Scientist: Which surface does this nanobody cover on its target, a DUF1428 domain-containing protein from Bacillaceae?

Colleague: A mostly helical one, with some strand and loop residues. Every structure and binding outcome here is a prediction, with no affinity measurement behind it.

Scientist: The target sequence is: MYTTIYIYRVKRENVESFLDINEKASEIYLANGALEDNTYLADDISGDHGCSGLVDLIDIKDNEVVLFGQTVFRNKSHCEAVMKLVNDDEEINKLFNDMTEIIDLSKVVTASFIKAVN

The starting nanobody is: EVQLVESGGGLVQPGGSLRLSCAASGFTISSYLMSWVRQAPGKGLEWIGRINTKGFTVYNPSLKSLVTISRDNSKNTLYLQMNSLRAEDTATYYCATDKLGHFAVLNFDYWGQGTTVTVSS

Structure prediction before any mutation:
């Protein structure tokens, strides 16, 4: 399993638009073969029991809501194949333009992970 | 071997224009999603825009009126045209292969060493 994660910081007034755009995008990723595509609102990101919170690692403004996104693939090659199809989709390009009006893409936090084996 | 080599940087006066080039080797540039990014001294990376395999472009809204991304498939080269340059456009400029996951993600597999643009009077 191969997964890519995203941390978004979205102004409160834009959260509904963000979720609408993101839901439409999710359908396109799934239609092109992604195994899962999930989006979560932050609940508790302040840390506890001597652990750092996400608030300690990234700059979150008072008027921002934090969201977590995740897309799951079988492996890296599958991820690359799905992303090639999605990146050329005409609807995705329209949705991406809409998203640039709502969030600063350069401030999206991303990482990719391979499922650890025992 | 996959390589991306940026060129065309240099000193330019405020209000001037500059065209940067990104020559690719080891892969066909028109088969990949390609982005331009920049890094001003002491700052983080700032995404400029991208071009997909069909030639559709998406730009950072703050730069949209100042920049144009194009490519020449016969030369396997990506271009960034910049106009009306300002002191804040002083940065190292990079081209990269881009892997957009879930729209808002800039994920670069390969990128070059960069070319430096200095905007100064």
């Amino acid at each position: 399993m191969y997964t890519t994660i995203y941390i978004y910081r979205v102004k409160r007034e834009n959260v509904e638009s963000f979720l609408d755009i993101n839901e439409k995008a999710s359908e396109i990723y799934l239609a092109n073969g992604a195994l899962e595509d999930n989006t979560y609102l932050a609940d508790d990101i302040s840390g506890d029991h001597g652990c750092s919170g996400l608030v300690d690692l990234i700059d979150i403004k008072d008027n921002e809501v934090v969201l977590f996104g995740q897309t799951v693939f079988r492996n890296k090659s599958h991820c690359e194949a799905v992303m090639k199809l999605v990146n050329d989709d005409e609807e995705i390009n329209k949705l991406f333009n809409d998203m640039t009006e709502i969030i600063d893409l350069s401030k999206v936090v991303t990482a990719s992970f391979i499922k650890a084996v025992n | 071997e996959v390589q991306l080599v940026e060129s065309g940087g240099g000193l330019v006066q405020p209000g001037g224009s500059l065209r940067l080039s990104c020559a690719a080797s080891g892969f066909t540039i028109s088969s990949y999603l390609m982005s331009w990014v920049r890094q001003a001294p002491g700052k983080g990376l700032e995404w400029i825009g991208r071009i997909n395999t069909k030639g559709f472009t998406v730009y950072n809204p703050s730069l949209k009126s100042l920049v144009t991304i194009s490519r020449d498939n016969s030369k396997n080269t990506l271009y960034l045209q910049m106009n009306s340059l300002r002191a804040e456009d002083t940065a190292t400029y990079y081209c990269a292969t881009d892997k957009l996951g879930h729209f808002a993600v800039l994920n670069f597999d390969y990128w070059g060493q960069g070319t430096t643009v200095t905007v100064s009077s």

Numbering runs sequentially along each chain, not by an antibody scheme. Each mutant is made from the parent sequence, meaning the best binder so far.

Take T57->A in CDR2 with V105->D in CDR3. The start has no reliable placement on the target, so the old contacts are unknown. Is the pair harmful or helpful?

Colleague: Harmful, by prediction. The mutant can't be placed reliably either, so contacts offer no explanation.

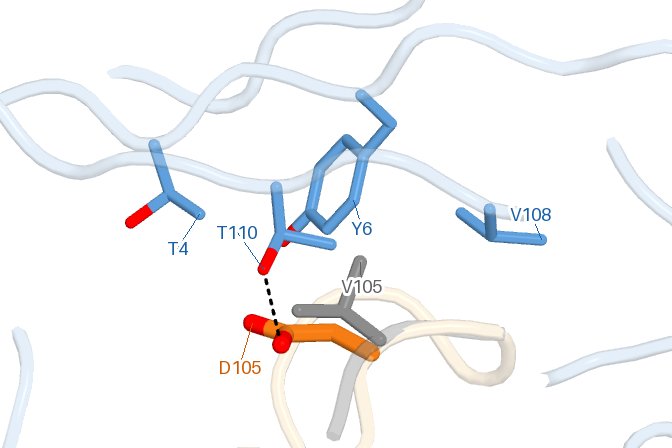
V105->D near target Y6 and V108, with the old side chain gray, the new one orange and target residues blue. Here and below, any dashes link polar atoms that lie close in one sampled model; some don't hold up in repeat predictions, and the text doesn't count them.

Scientist: I'd welcome your opinion on whether T57->N, with A104->M in CDR3, pushes predicted affinity up or down.

Colleague: Neither direction, it seems. The binding geometry stays uncertain, and the parent sequence stands.

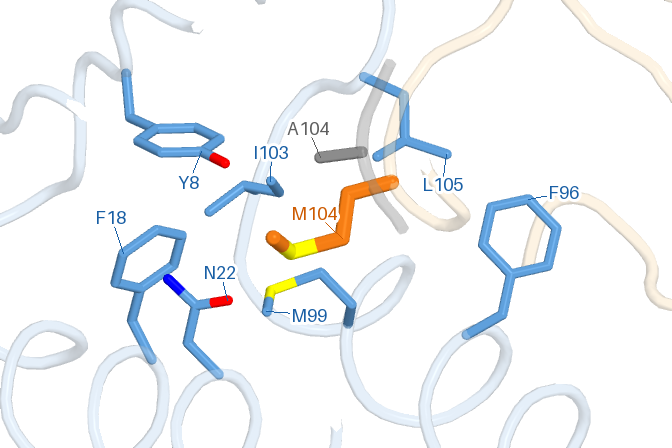
A104->M near target F96, M99 and L105.

Scientist: Does N52->H in CDR2 make the nanobody bind better?

Colleague: No, it's predicted to bind worse. Histidine is bulkier than asparagine, but without a dependable structure I can't blame crowding.

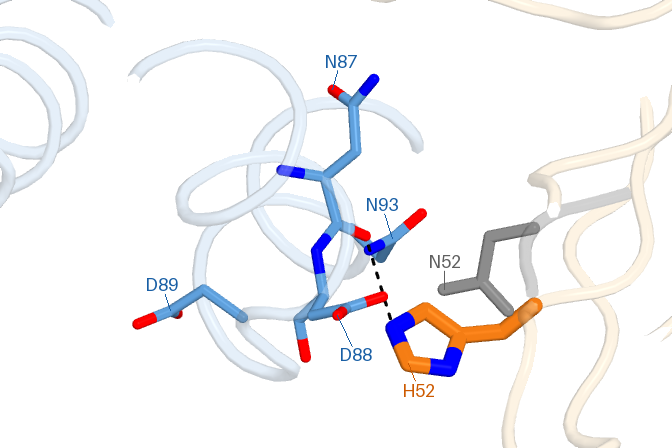
N52->H near target N87, D88 and N93.

Scientist: Are A104->L and N107->T, together in CDR3, harmful or helpful?

Colleague: Neither, the prediction suggests. There are still no trustworthy contacts to interpret, and neither replacement is kept.

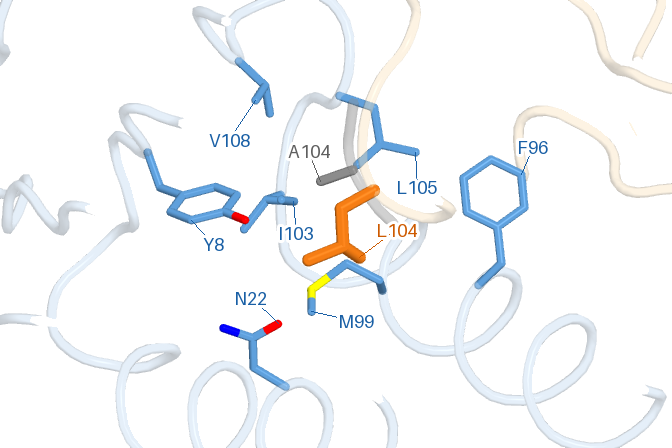
A104->L near target F96, M99 and L105.

Scientist: Does N52->R with A104->W move expected affinity up or down?

Colleague: Down. Both add bulk, but the complex remains unresolved and their effects can't be separated.

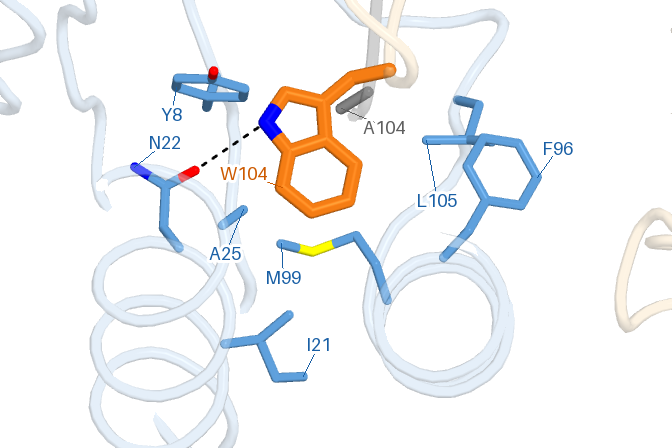
A104->W near target I21, F96 and M99.

Scientist: Quick question: does H102->K, at a CDR3 position whose contacts are also unknown, improve binding?

Colleague: Yes, predicted binding goes up, and this becomes the parent sequence. The nanobody now has a credible placement. Its K102 lies against target Y6, A25 and Y29, hydrogen-bonds to N22 and, through its backbone, to Y6, and forms a salt bridge with D37. Lysine's flexible chain probably lets it pass the aromatic rings and bring a positive charge to that strand aspartate.

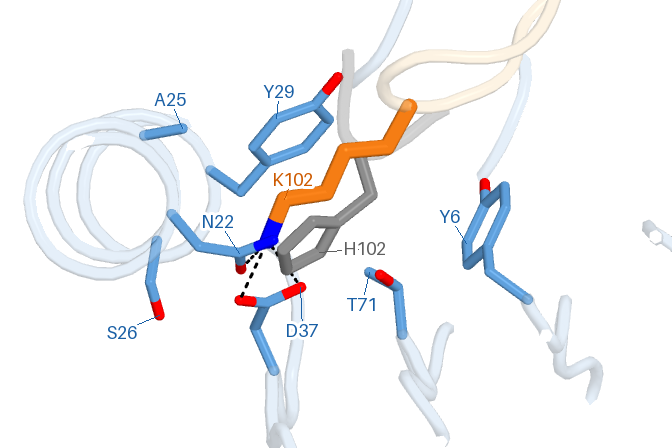
H102->K near target Y6, N22, Y29 and D37.

Scientist: In CDR2, K54 rests against target D88. Is K54->N harmful or helpful?

Colleague: Neither, as modelled, so lysine stays. N54 hydrogen-bonds to the backbone of target D88, while binder N52 takes over from R50 in bonding to target N93. These exchanges may roughly cancel.

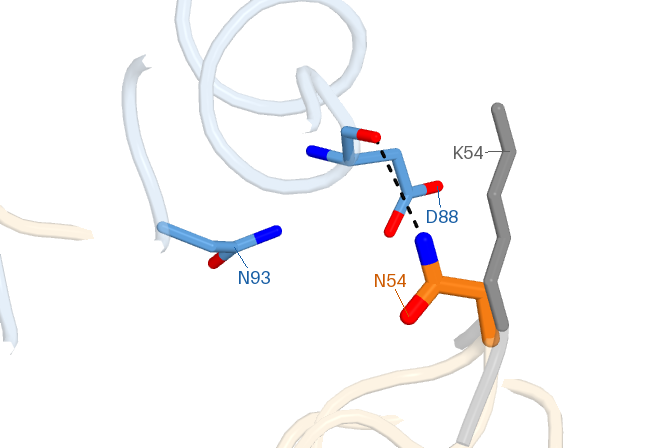
K54->N near target D88 and N93.

Scientist: F56 in CDR2 only grazes target N93. Would you expect F56->W to push affinity up or down?

Colleague: Up, by prediction, and it's carried forward. W56 lies against target D89, E90 and N93, so its longer reach probably helps. Elsewhere, the backbone of binder K102 gains a hydrogen bond to target Y8, while binder F103 loses contact with target N22.

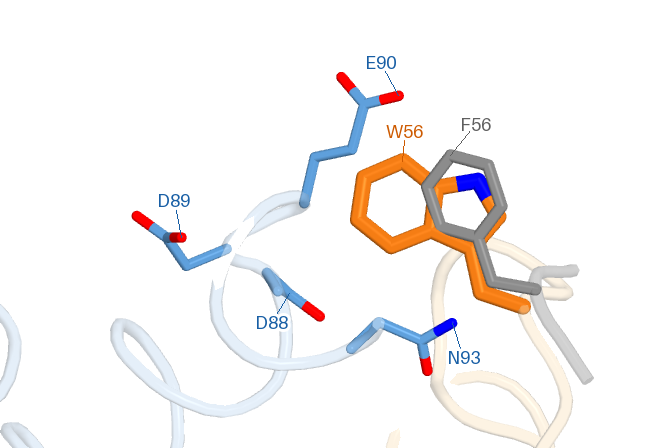
F56->W near target D89, E90 and N93.

Scientist: Binder K102 now hydrogen-bonds to target Y6, Y8 and N22, touches Y29 and pairs with D37. Does the reversal K102->H improve binding?

Colleague: No, computed binding is worse. Histidine still touches target Y6 and Y29 but loses those hydrogen bonds and the salt bridge, plausibly because it's shorter and mostly neutral. A new bond from binder K54 to the backbone of target D88 apparently doesn't compensate.

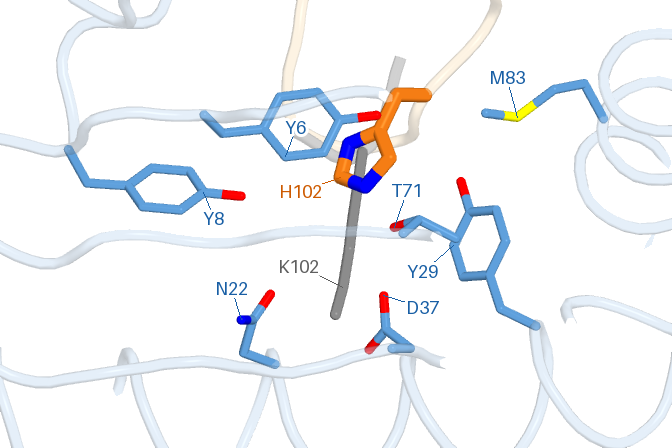
K102->H near target Y6, Y8, Y29 and D37.

Scientist: R50 in CDR2 leans on target F96, and L100 in CDR3 on target M83 and N87. Is R50->G with L100->I harmful or helpful?

Colleague: Harmful, the prediction says. G50 makes no lasting contact, while I100 meets target F96 and bonds to N87 through its backbone. Other contacts shift too, including a new salt bridge from binder K99 to target E80. Removing arginine's side chain may leave a gap, but either replacement could be responsible.

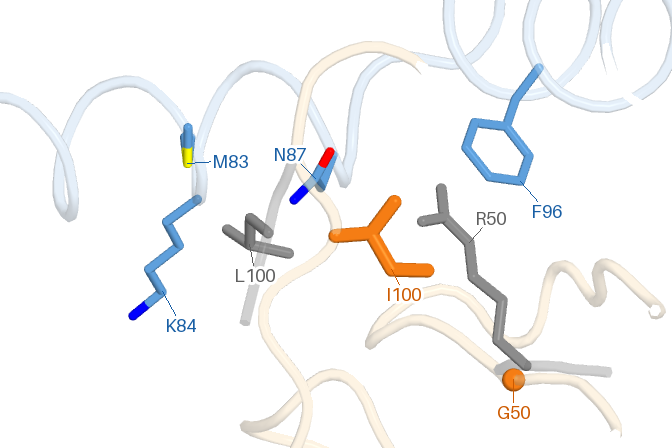
L100->I and R50->G near target M83, N87 and F96.

Scientist: T53 in CDR2 hydrogen-bonds to target D88, while K99 in CDR3 has no consistent partner in the parent sequence. Which way does T53->S with K99->W push predicted affinity?

Colleague: Up, and both are kept. S53 preserves the bond, W99 settles against target C79 and M83, and the backbone of binder T57 gains a bond to target N93. Covering those sulfur-containing side chains with an aromatic ring could help, though this mutant doesn't isolate that effect.

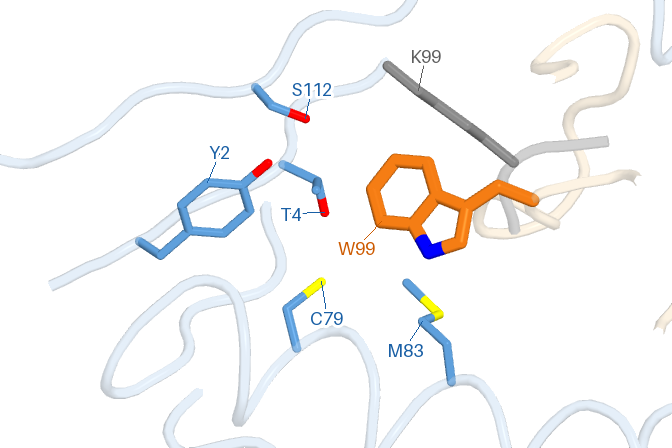
K99->W near target C79 and M83.

Scientist: Binder V105 touches target L105 and S106, with a backbone-to-backbone hydrogen bond to that leucine. Does V105->L make it bind better?

Colleague: No, it's predicted to bind far worse. The new leucine touches the same residues, but the backbone bond disappears, as do those from binder T57 to target N93 and N97. The longer side chain may hold the backbones apart and shift the nanobody.

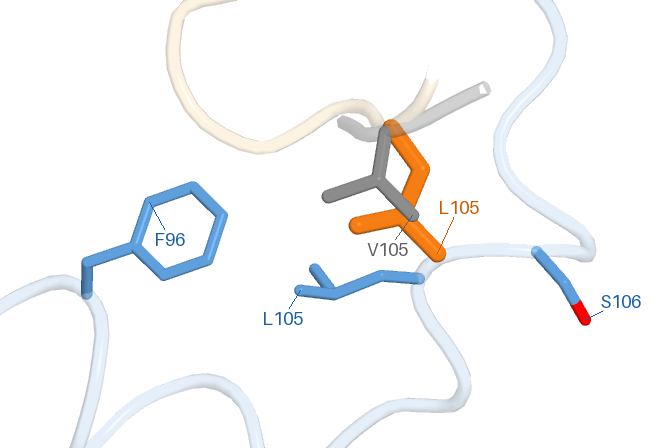
Binder V105->L near target F96, L105 and S106.

Scientist: L33 in CDR1 just brushes target N87. Is L33->H harmful or helpful?

Colleague: Neither, by prediction, so leucine stays. H33 contacts target K84, N87 and D88 and hydrogen-bonds to D88, with further bonds forming nearby. However, binder V58, L100 and L106 lose packing against target N97, N87 and S106 respectively, which may offset the gains.

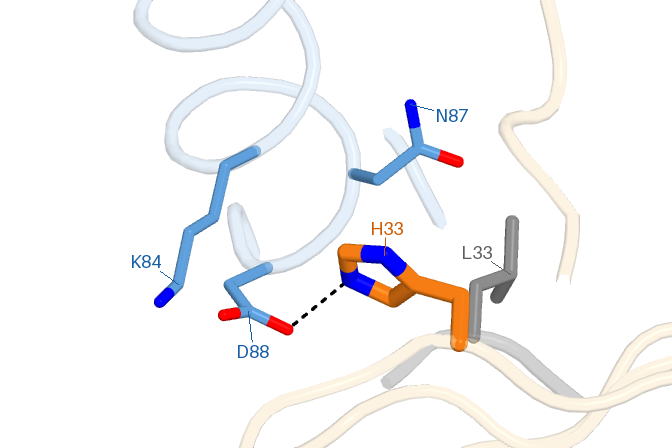
L33->H near target K84, N87 and D88.

Scientist: Binder W56 covers target D89, E90 and N93, and binder L100 now touches target N87 and F96. What's your opinion of W56->R with L100->G: affinity up or down?

Colleague: Up, as computed, giving a new parent sequence. R56 keeps contact with target E90 and N93 and adds a salt bridge to E90, while G100 only skims M83 and N87. Binder R50 trades its bond to target N93 for packing against F96. Arginine offers reach plus a complementary charge, and glycine may relax the loop, but the credit can't be divided.

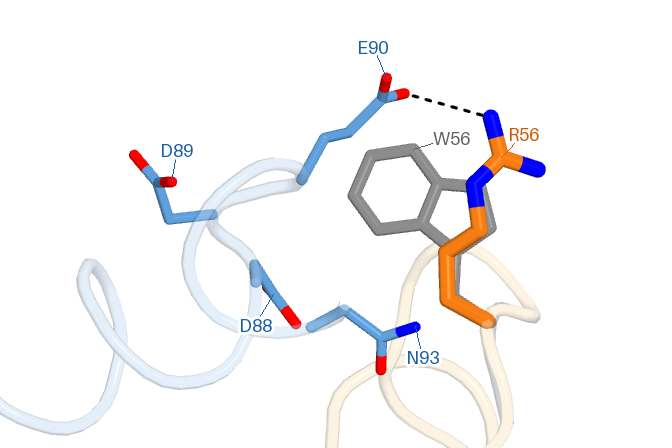
W56->R near target D89, E90 and N93.

Scientist: Binder S53 hydrogen-bonds to target D88 through both backbone and side chain. Does S53->T improve binding?

Colleague: No, predicted binding stays about the same, and serine remains. Threonine keeps those bonds and adds packing against D88. The shared hydroxyl probably matters more than the extra methyl, which also hints that W99 drove the earlier paired gain.

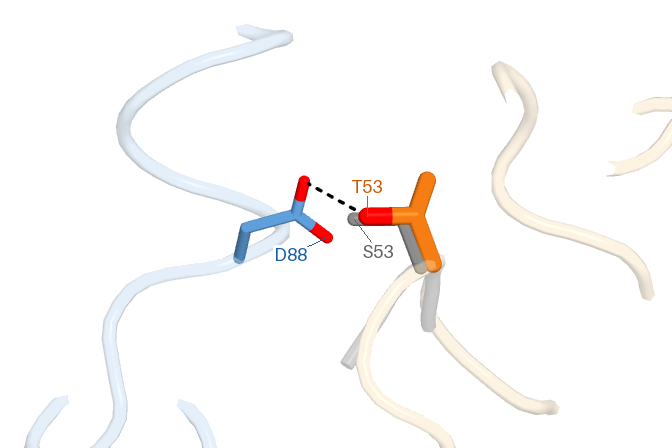
S53->T beside target D88.

Scientist: Binder K102 sits against target Y6, A25 and Y29 and pairs with D37. Is K102->D harmful or helpful?

Colleague: Very harmful, according to the prediction. The backbone bonds to target Y6, Y8 and Y29 survive, but a negative charge now lies beside D37, and binder T57 loses its bond to target N93. Repulsion in place of a salt bridge is the likely cause, consistent with histidine's milder penalty.

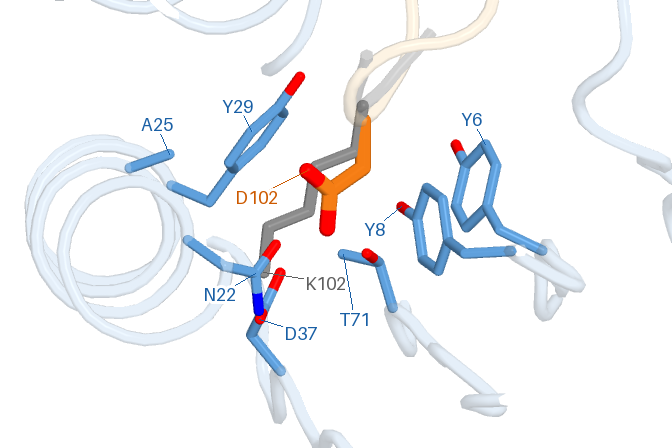
K102->D near target Y6, Y8, Y29 and D37.

Scientist: Which design comes out best overall?

Colleague: The one carrying T53->S, F56->R, K99->W, L100->G and H102->K relative to the start. It's predicted to bind far better, with a confidently modelled interface.

Its sequence is: EVQLVESGGGLVQPGGSLRLSCAASGFTISSYLMSWVRQAPGKGLEWIGRINSKGRTVYNPSLKSLVTISRDNSKNTLYLQMNSLRAEDTATYYCATDWGGKFAVLNFDYWGQGTTVTVSS

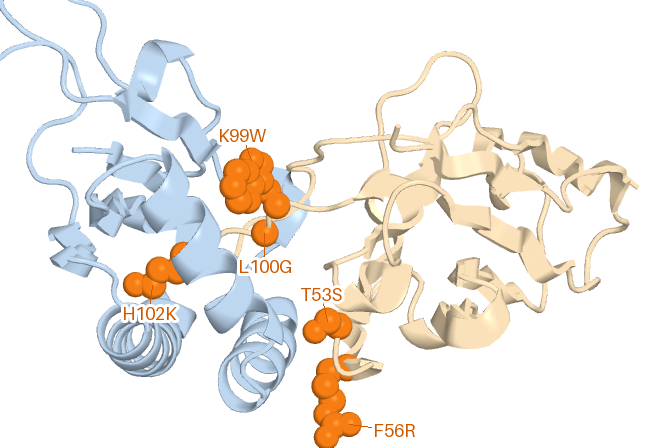
The final complex, with the target pale blue, the binder pale orange and side chains that differ from the start as orange spheres.

Scientist: So what does this target want from a binder?

Colleague: In CDR3, the predictions favor lysine at 102, reaching among the target's tyrosines to D37, and compact valine at 105, whose backbone pairs with target L105. Between them, binder F103 occupies a hydrophobic patch of target I21, A25, L95, F96 and M99, though no mutant tests it. Binder W99, which ends up against target E80 and bonded to N87, and G100 are each favored as part of a paired replacement.

In CDR2, they favor a far-reaching side chain at 56, such as arginine facing target E90, and accept serine or threonine at 53 facing target D88. They disfavor histidine and especially aspartate at binder 102, leucine at 105, and R50->G combined with L100->I. Extra hydrogen bonds around target D88 bring no predicted gain when contacts are lost elsewhere.